Side-chain recognition between a nanobody and a bacterial helix-turn-helix protein

The surface that the binder covers on this bacterial helix-turn-helix domain-containing protein is mostly helical. It draws on two stretches of the chain, one early and one late, and mixes aromatic and aliphatic side chains with hydroxyl groups and charges. The binder is a nanobody (VHH) of 125 residues.

Target sequence: MATKHLNQIDLAARWNISHRTLERWRWTGEGPRFVKLGGRVVYRLEDVEEYEREQIRASTADIPTKPAA

Starting nanobody sequence: EVQLLESGGGEVQPGGSLRLSCAASGFSVSTATMSWYRQAPGKQREWVSTILGFGTLVYAESVKGRFTISRDNAKNTLYLQMSSLRAEDTAVYYCAKLDPFLIFRFTRPSAYDYWGQGTLVTVKP

Folding the sequences together gives this model.
Amino acid sequence: MATKHLNQIDLAARWNISHRTLERWRWTGEGPRFVKLGGRVVYRLEDVEEYEREQIRASTADIPTKPAA
Amino acid sequence: EVQLLESGGGEVQPGGSLRLSCAASGFSVSTATMSWYRQAPGKQREWVSTILGFGTLVYAESVKGRFTISRDNAKNTLYLQMSSLRAEDTAVYYCAKLDPFLIFRFTRPSAYDYWGQGTLVTVKP
């Protein structure tokens, strides 16, 4: 089987976000690594999954704790 | 219009089990990131568990191994199976739907655009 890749429509559907959000994230340097192939943006599935794991780890490590007064 | 309705709460002995349900309407649970939160008297709302839209399950350390989050796409319903319940699990439990723009901020209550009314779970001393 060929290496799995996602275009920006595929990734937007996976995360249930608009592709405009992904465009903004690429501009700001957020989001998973990507490759440009002749003006098209392609994401390797393994890079998407790595980004997901890191974001989940960061979110669970930074859970706010607010003691009752 | 998005609506969330929790049910399944009640009184239970320590070590007991309950299953909470959150019936959703106005969106599909199959692609949404959804969470359970709980709030005990005098405390802040506490993150319990999340099912990410792409299927990954995440749990707070205090409930890991005892609680299981799941969804039934045909019934458009989110579940929390609770077992080995303890007195400190007594709280009002809320289901919540994450703002899609904030997909990795699921442990922040402010990232949720819709909340249910809550269902009370009481674990007897």

Residues are numbered sequentially along each chain, with no antibody scheme. On the target, the early stretch includes R14, W15, N16 and T21, and the late one Y51, E52, Q55, I56, S59, T60, D62 and I63. N16 and I63 lie in loops, the others in helices.

Every structure and outcome here reflects a computational prediction of how the two proteins meet, and none comes from an experiment. Each trial makes one change to the nanobody and is compared with the reference, the best design up to that point.

1. T31L, in CDR1, ranks about the same as the starting design. Threonine only grazes the target's N16, and leucine does no more, so the added hydrophobic bulk appears to find nothing to cover. The starting design remains the reference.

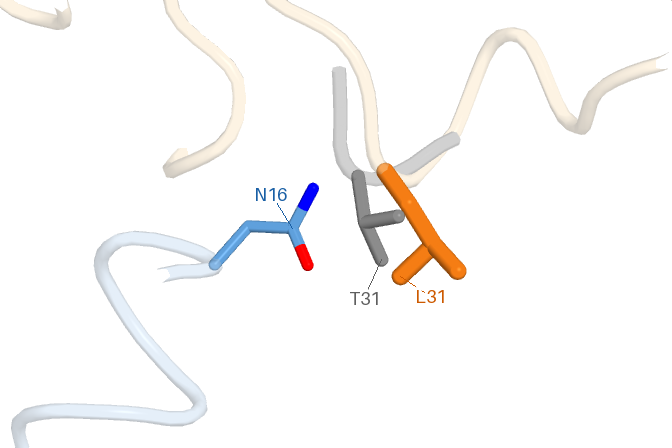
T31L beside the target's N16, with the old side chain in gray, the new one in orange and the target in blue. Throughout, dashed lines are the polar contacts of just the one model drawn; the text goes by what most predictions agree on, which may be fewer bonds.

2. F101L, in CDR3, ranks better and becomes the reference. Phenylalanine rests against the target's T21, and leucine keeps the same partner. A smaller aliphatic group may fit more comfortably against this short side chain, but the contacts alone do not explain the gain.

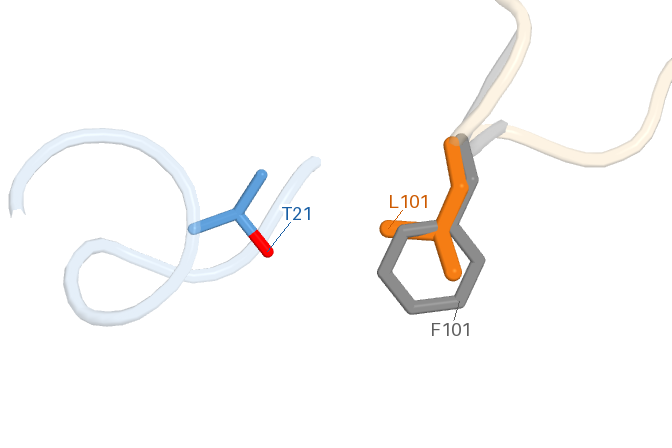
F101L with the target's T21.

3. F106N, in CDR3, makes predicted binding far weaker. In the reference, the ring lies across the target's I56, S59 and T60, about one turn of helix. With asparagine, the nanobody cannot be placed reliably on the target. A short polar amide is probably a poor cover for I56 and the nonpolar parts of its neighbours.

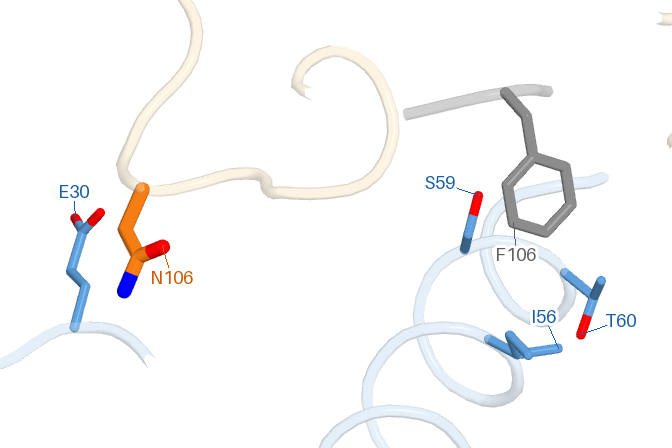
F106N laid onto the reference pose, with the target's E30, I56, S59 and T60.

4. R108K, in CDR3, leaves the ranking essentially unchanged. Arginine, which pairs with the target's D62 in the starting design, only brushes it in the current reference, while lysine forms a salt bridge. Either positive side chain seems to serve here, and arginine stays.

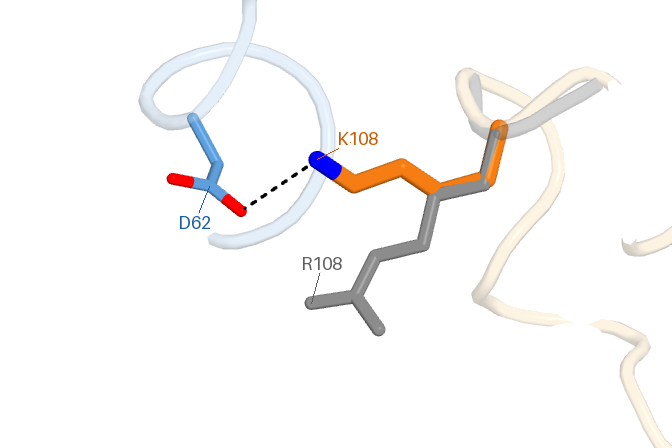
R108K with the target's D62.

5. F54M, in CDR2, ranks worse. Phenylalanine spans both stretches of the target, touching R14 and W15 in one and E52 in the other. Methionine holds only E52, and the binder's L101 also loses contact with the target's T21. A flexible hydrophobic chain apparently replaces only part of what the broad ring supplies.

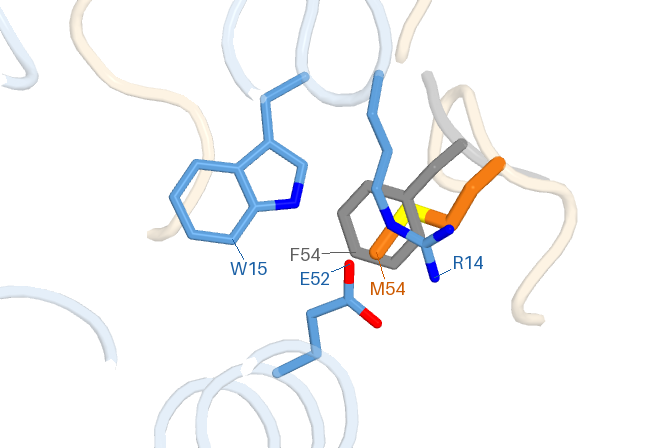
F54M with the target's R14, W15 and E52.

6. S28T, in CDR1, makes no appreciable difference to predicted binding. Neither serine nor threonine keeps up a contact with the target, so the extra methyl group presumably has nothing to act on. The change is not kept.

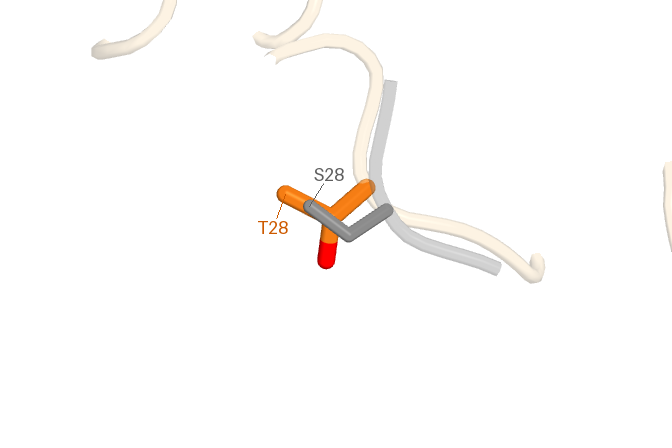
S28T, with no target residue near enough to be drawn.

7. T31Q, in CDR1, ranks roughly level with the reference. Glutamine is longer and could in principle form hydrogen bonds with the target's N16, yet it merely skims that residue, as threonine and leucine do. The position seems indifferent among these side chains, and threonine remains.

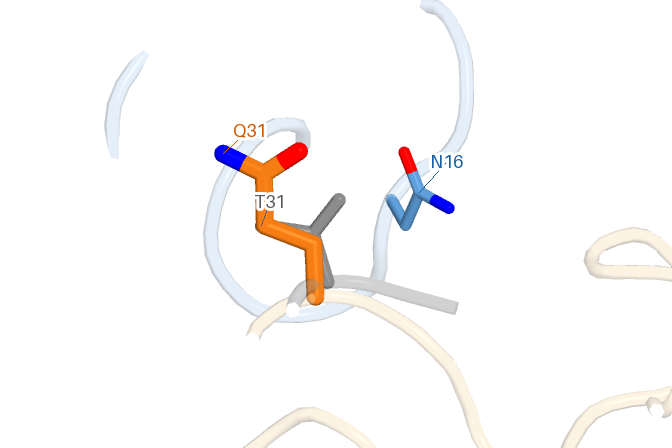
T31Q with the target's N16.

8. F54R, in CDR2, ranks far worse. The ring that meets the target's R14, W15 and E52 is gone, and no dependable model of the complex emerges. Although arginine might pair with E52, it would also bring a positive charge near R14 and remove a nonpolar face from W15, which may cost more than the pairing returns.

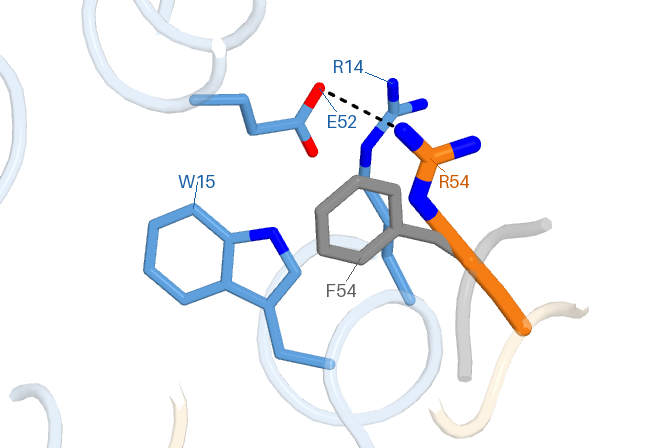
F54R with the target's R14, W15 and E52.

9. With I103S, in CDR3, predicted binding is much weaker. Isoleucine sits against the target's W15, whereas the serine variant has no well-defined position on the target. Serine is likely too small and too polar to cover the large tryptophan side chain.

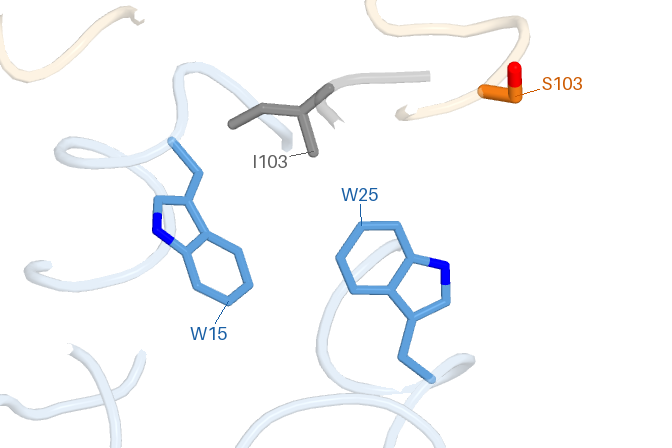
I103S laid onto the reference pose, with the target's W15 and W25.

10. V58Y, in CDR2, ranks much worse than the reference. Valine makes a compact hydrophobic contact with the target's I56. With tyrosine, the arrangement of the complex becomes uncertain. The binder's L52 and F106 also gather around I56, so there may be no room for a long phenolic side chain at this position.

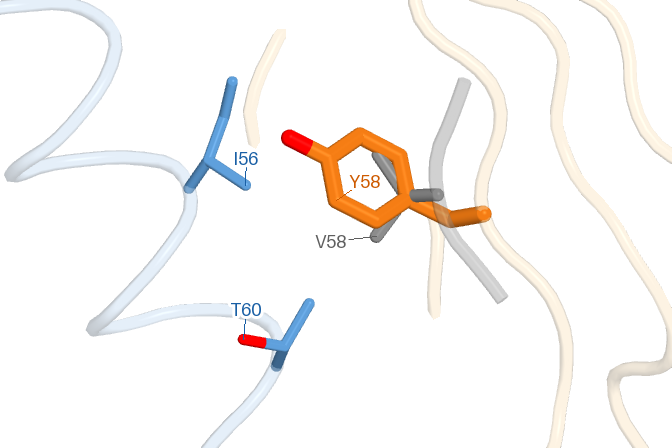
V58Y with the target's I56 and T60.

11. I103P, in CDR3, greatly weakens predicted binding. It removes the isoleucine that meets the target's W15 and, like serine, yields no trustworthy placement. Proline is largely nonpolar, but it has less reach and restricts the backbone. Together, the two variants suggest a need for a hydrophobic group that projects well out from the loop.

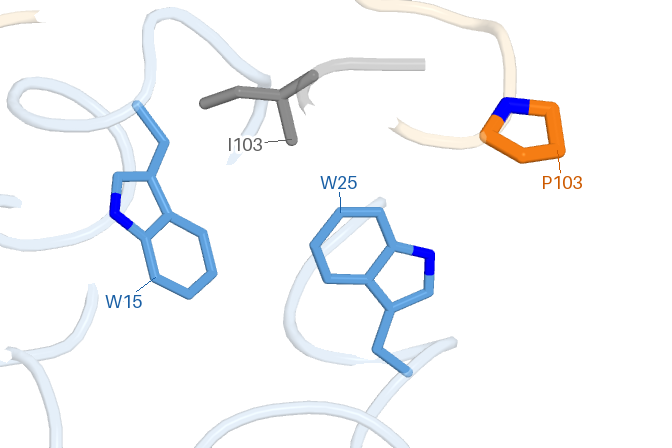
I103P laid onto the reference pose, with the target's W15 and W25.

12. T107L, in CDR3, ranks far worse. Threonine forms hydrogen bonds with the backbone and side chain of the target's S59 while leaning on I63. The leucine variant settles into no clear binding mode. Leucine could offer nonpolar surface to I63, but it is bulkier and has no hydroxyl for S59, and either difference could account for the loss.

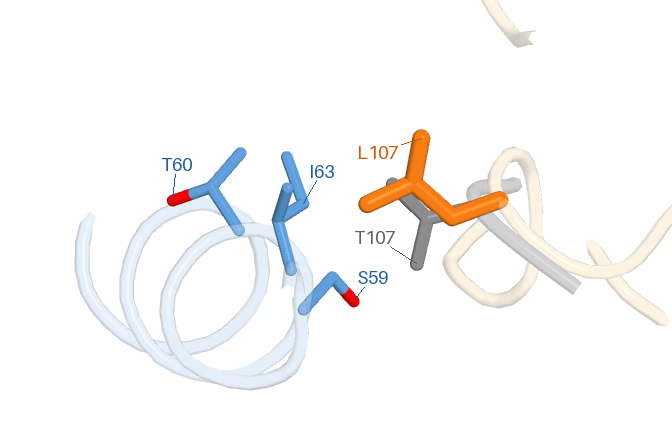
T107L with the target's S59, T60 and I63.

13. After F104L, in CDR3, predicted binding is far weaker. Phenylalanine nests among the target's W15, Y51, E52 and Q55, and its backbone forms a hydrogen bond with S59. With leucine, the complex cannot be modelled with confidence. The same substitution helps at position 101, but this wider, partly aromatic site appears to need the size and flatness of a ring.

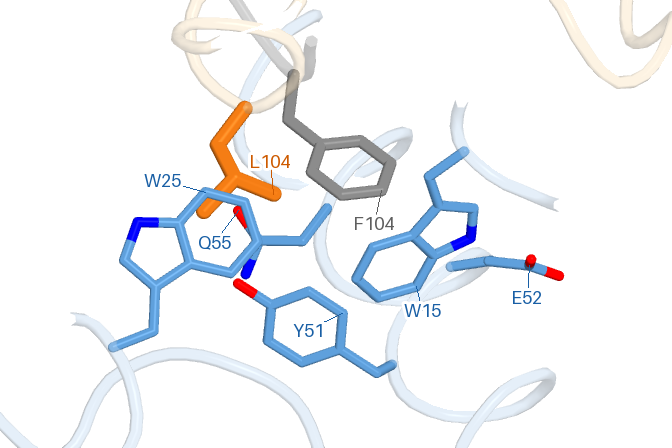
F104L with the target's W15, W25, Y51, E52 and Q55.

14. F54N, in CDR2, also ranks far worse. The packing of the ring against the target's R14, W15 and E52 gives way to an unresolved interface. A polar amide might seem suited to charged neighbours, but the result suggests that their hydrocarbon portions, along with W15, are what this position recognizes.

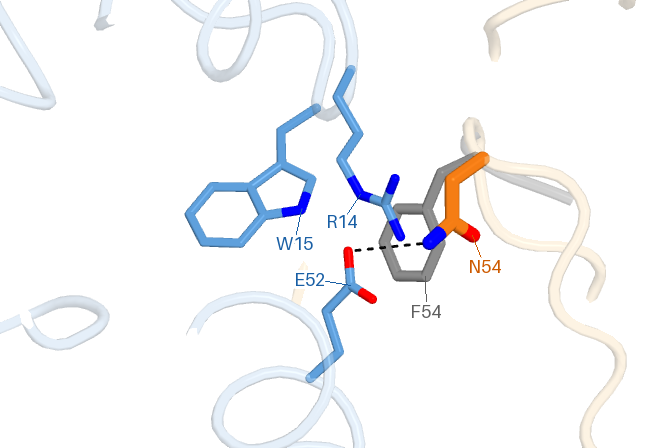
F54N with the target's R14, W15 and E52.

15. F106W, in CDR3, weakens predicted binding sharply. Tryptophan preserves the aromatic character of the group covering the target's I56, S59 and T60, yet the nanobody finds no convincing orientation. Since both the smaller, polar asparagine and the larger indole fare badly, the site probably selects for shape as well as hydrophobicity.

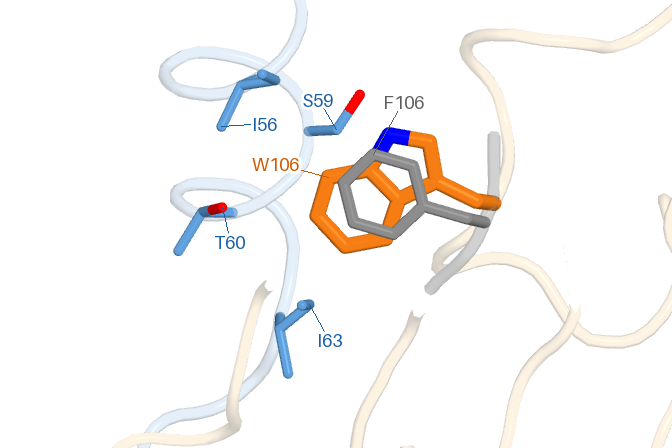
F106W with the target's I56, S59, T60 and I63.

16. G53K, in CDR2, ranks worse. Glycine has no lasting contact, whereas lysine forms hydrogen bonds to the backbone of the target's A13 and R14 and lies along R14, W15 and N16. Elsewhere, the binder's I103 gains the target's I17, while its L101 loses T21. The long side chain may shift the nanobody, or cost more to immobilize and strip of water than its contacts repay.

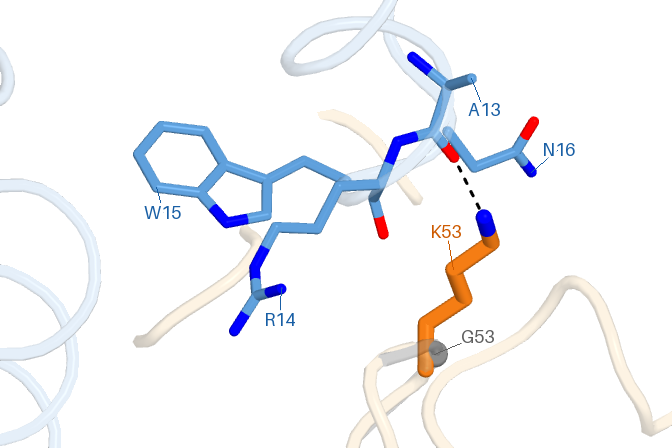
G53K with the target's A13, R14, W15 and N16.

17. G53S, at the same position, makes predicted binding stronger and joins F101L in the reference. Where glycine offers no steady contact, serine forms a hydrogen bond to the backbone of the target's R14. It seems small enough to add this bond without disturbing the surrounding fit.

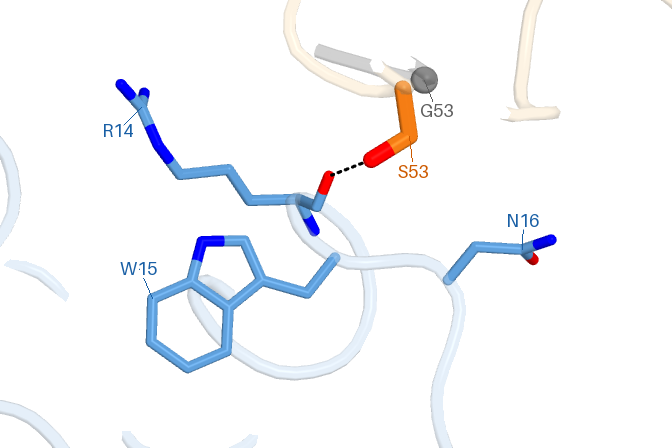
G53S with the target's R14, W15 and N16.

18. F54I, in CDR2, ranks far worse than the new reference. Isoleucine keeps the target's R14 and E52 but no longer reaches W15. The binder's S53 also loses its hydrogen bond to R14, and its T107 comes away from the target's T60. Branching close to the backbone may suit this site even less than methionine's flexible chain does.

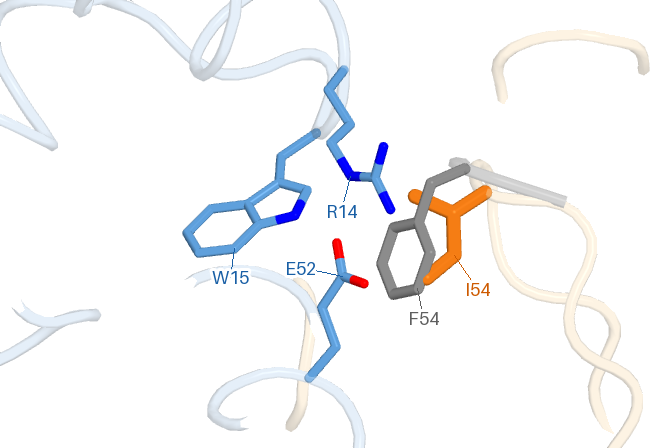
F54I with the target's R14, W15 and E52.

19. L52F, in CDR2, ranks better and is carried forward. Both side chains press against the target's I56, and the binder's P100 now meets the target's N16. The ring may cover I56 more fully and subtly reseat the loops. The contrast with V58Y suggests that room for a ring near I56 depends on the position that presents it.

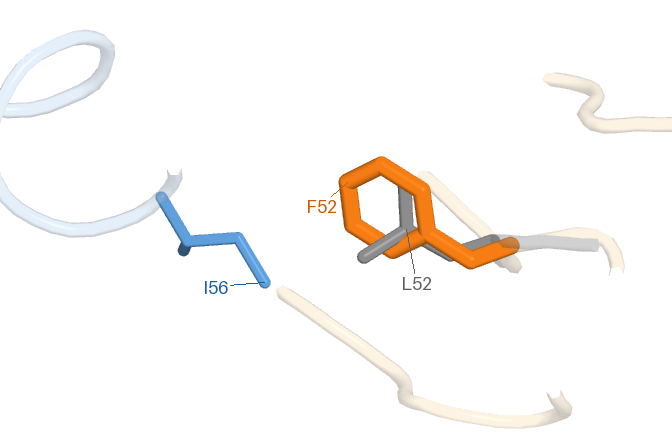
L52F with the target's I56.

The best design overall combines L52F, G53S and F101L. It ranks far better than the starting design, and its interface is predicted with confidence. In this model, the backbone of the binder's T31 also forms a hydrogen bond with the target's N16, and the binder's R108 makes a salt bridge with D62.

Final nanobody sequence: EVQLLESGGGEVQPGGSLRLSCAASGFSVSTATMSWYRQAPGKQREWVSTIFSFGTLVYAESVKGRFTISRDNAKNTLYLQMSSLRAEDTAVYYCAKLDPLLIFRFTRPSAYDYWGQGTLVTVKP

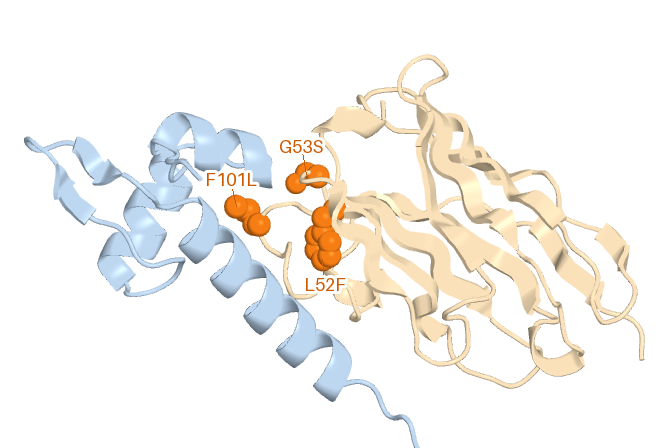
The whole final complex, with the target in pale blue, the binder in pale orange and the side chains that differ from the start as orange spheres.

Against this target, the predictions favor closely fitted hydrophobic side chains on CDR2 and CDR3. Phenylalanine is preferred at binder positions 54 and 104, which each reach the target's W15 and E52, and at 106, over I56, S59 and T60. Isoleucine at 103 suits W15, and leucine at 101 suits T21. Around the target's I56, the favored pairing is phenylalanine at 52 with a compact valine at 58. The nanobody's framework residue W47 also rests on the target's T60 and I63, though no trial tests it.

The favored polar contacts come from short hydroxyl side chains that reach the target's backbone: serine at 53 for R14 and threonine at 107 for S59. Arginine and lysine serve about equally at 108, and the changes tried at 28 and 31 matter little. The predictions argue against replacing the rings at 54 and 104 with nonaromatic groups, putting polar side chains at 54, 103 or 106, or using proline at 103. They also disfavor the bulkier residues tried at 58, 106 and 107, and lysine at 53 despite the contacts it adds.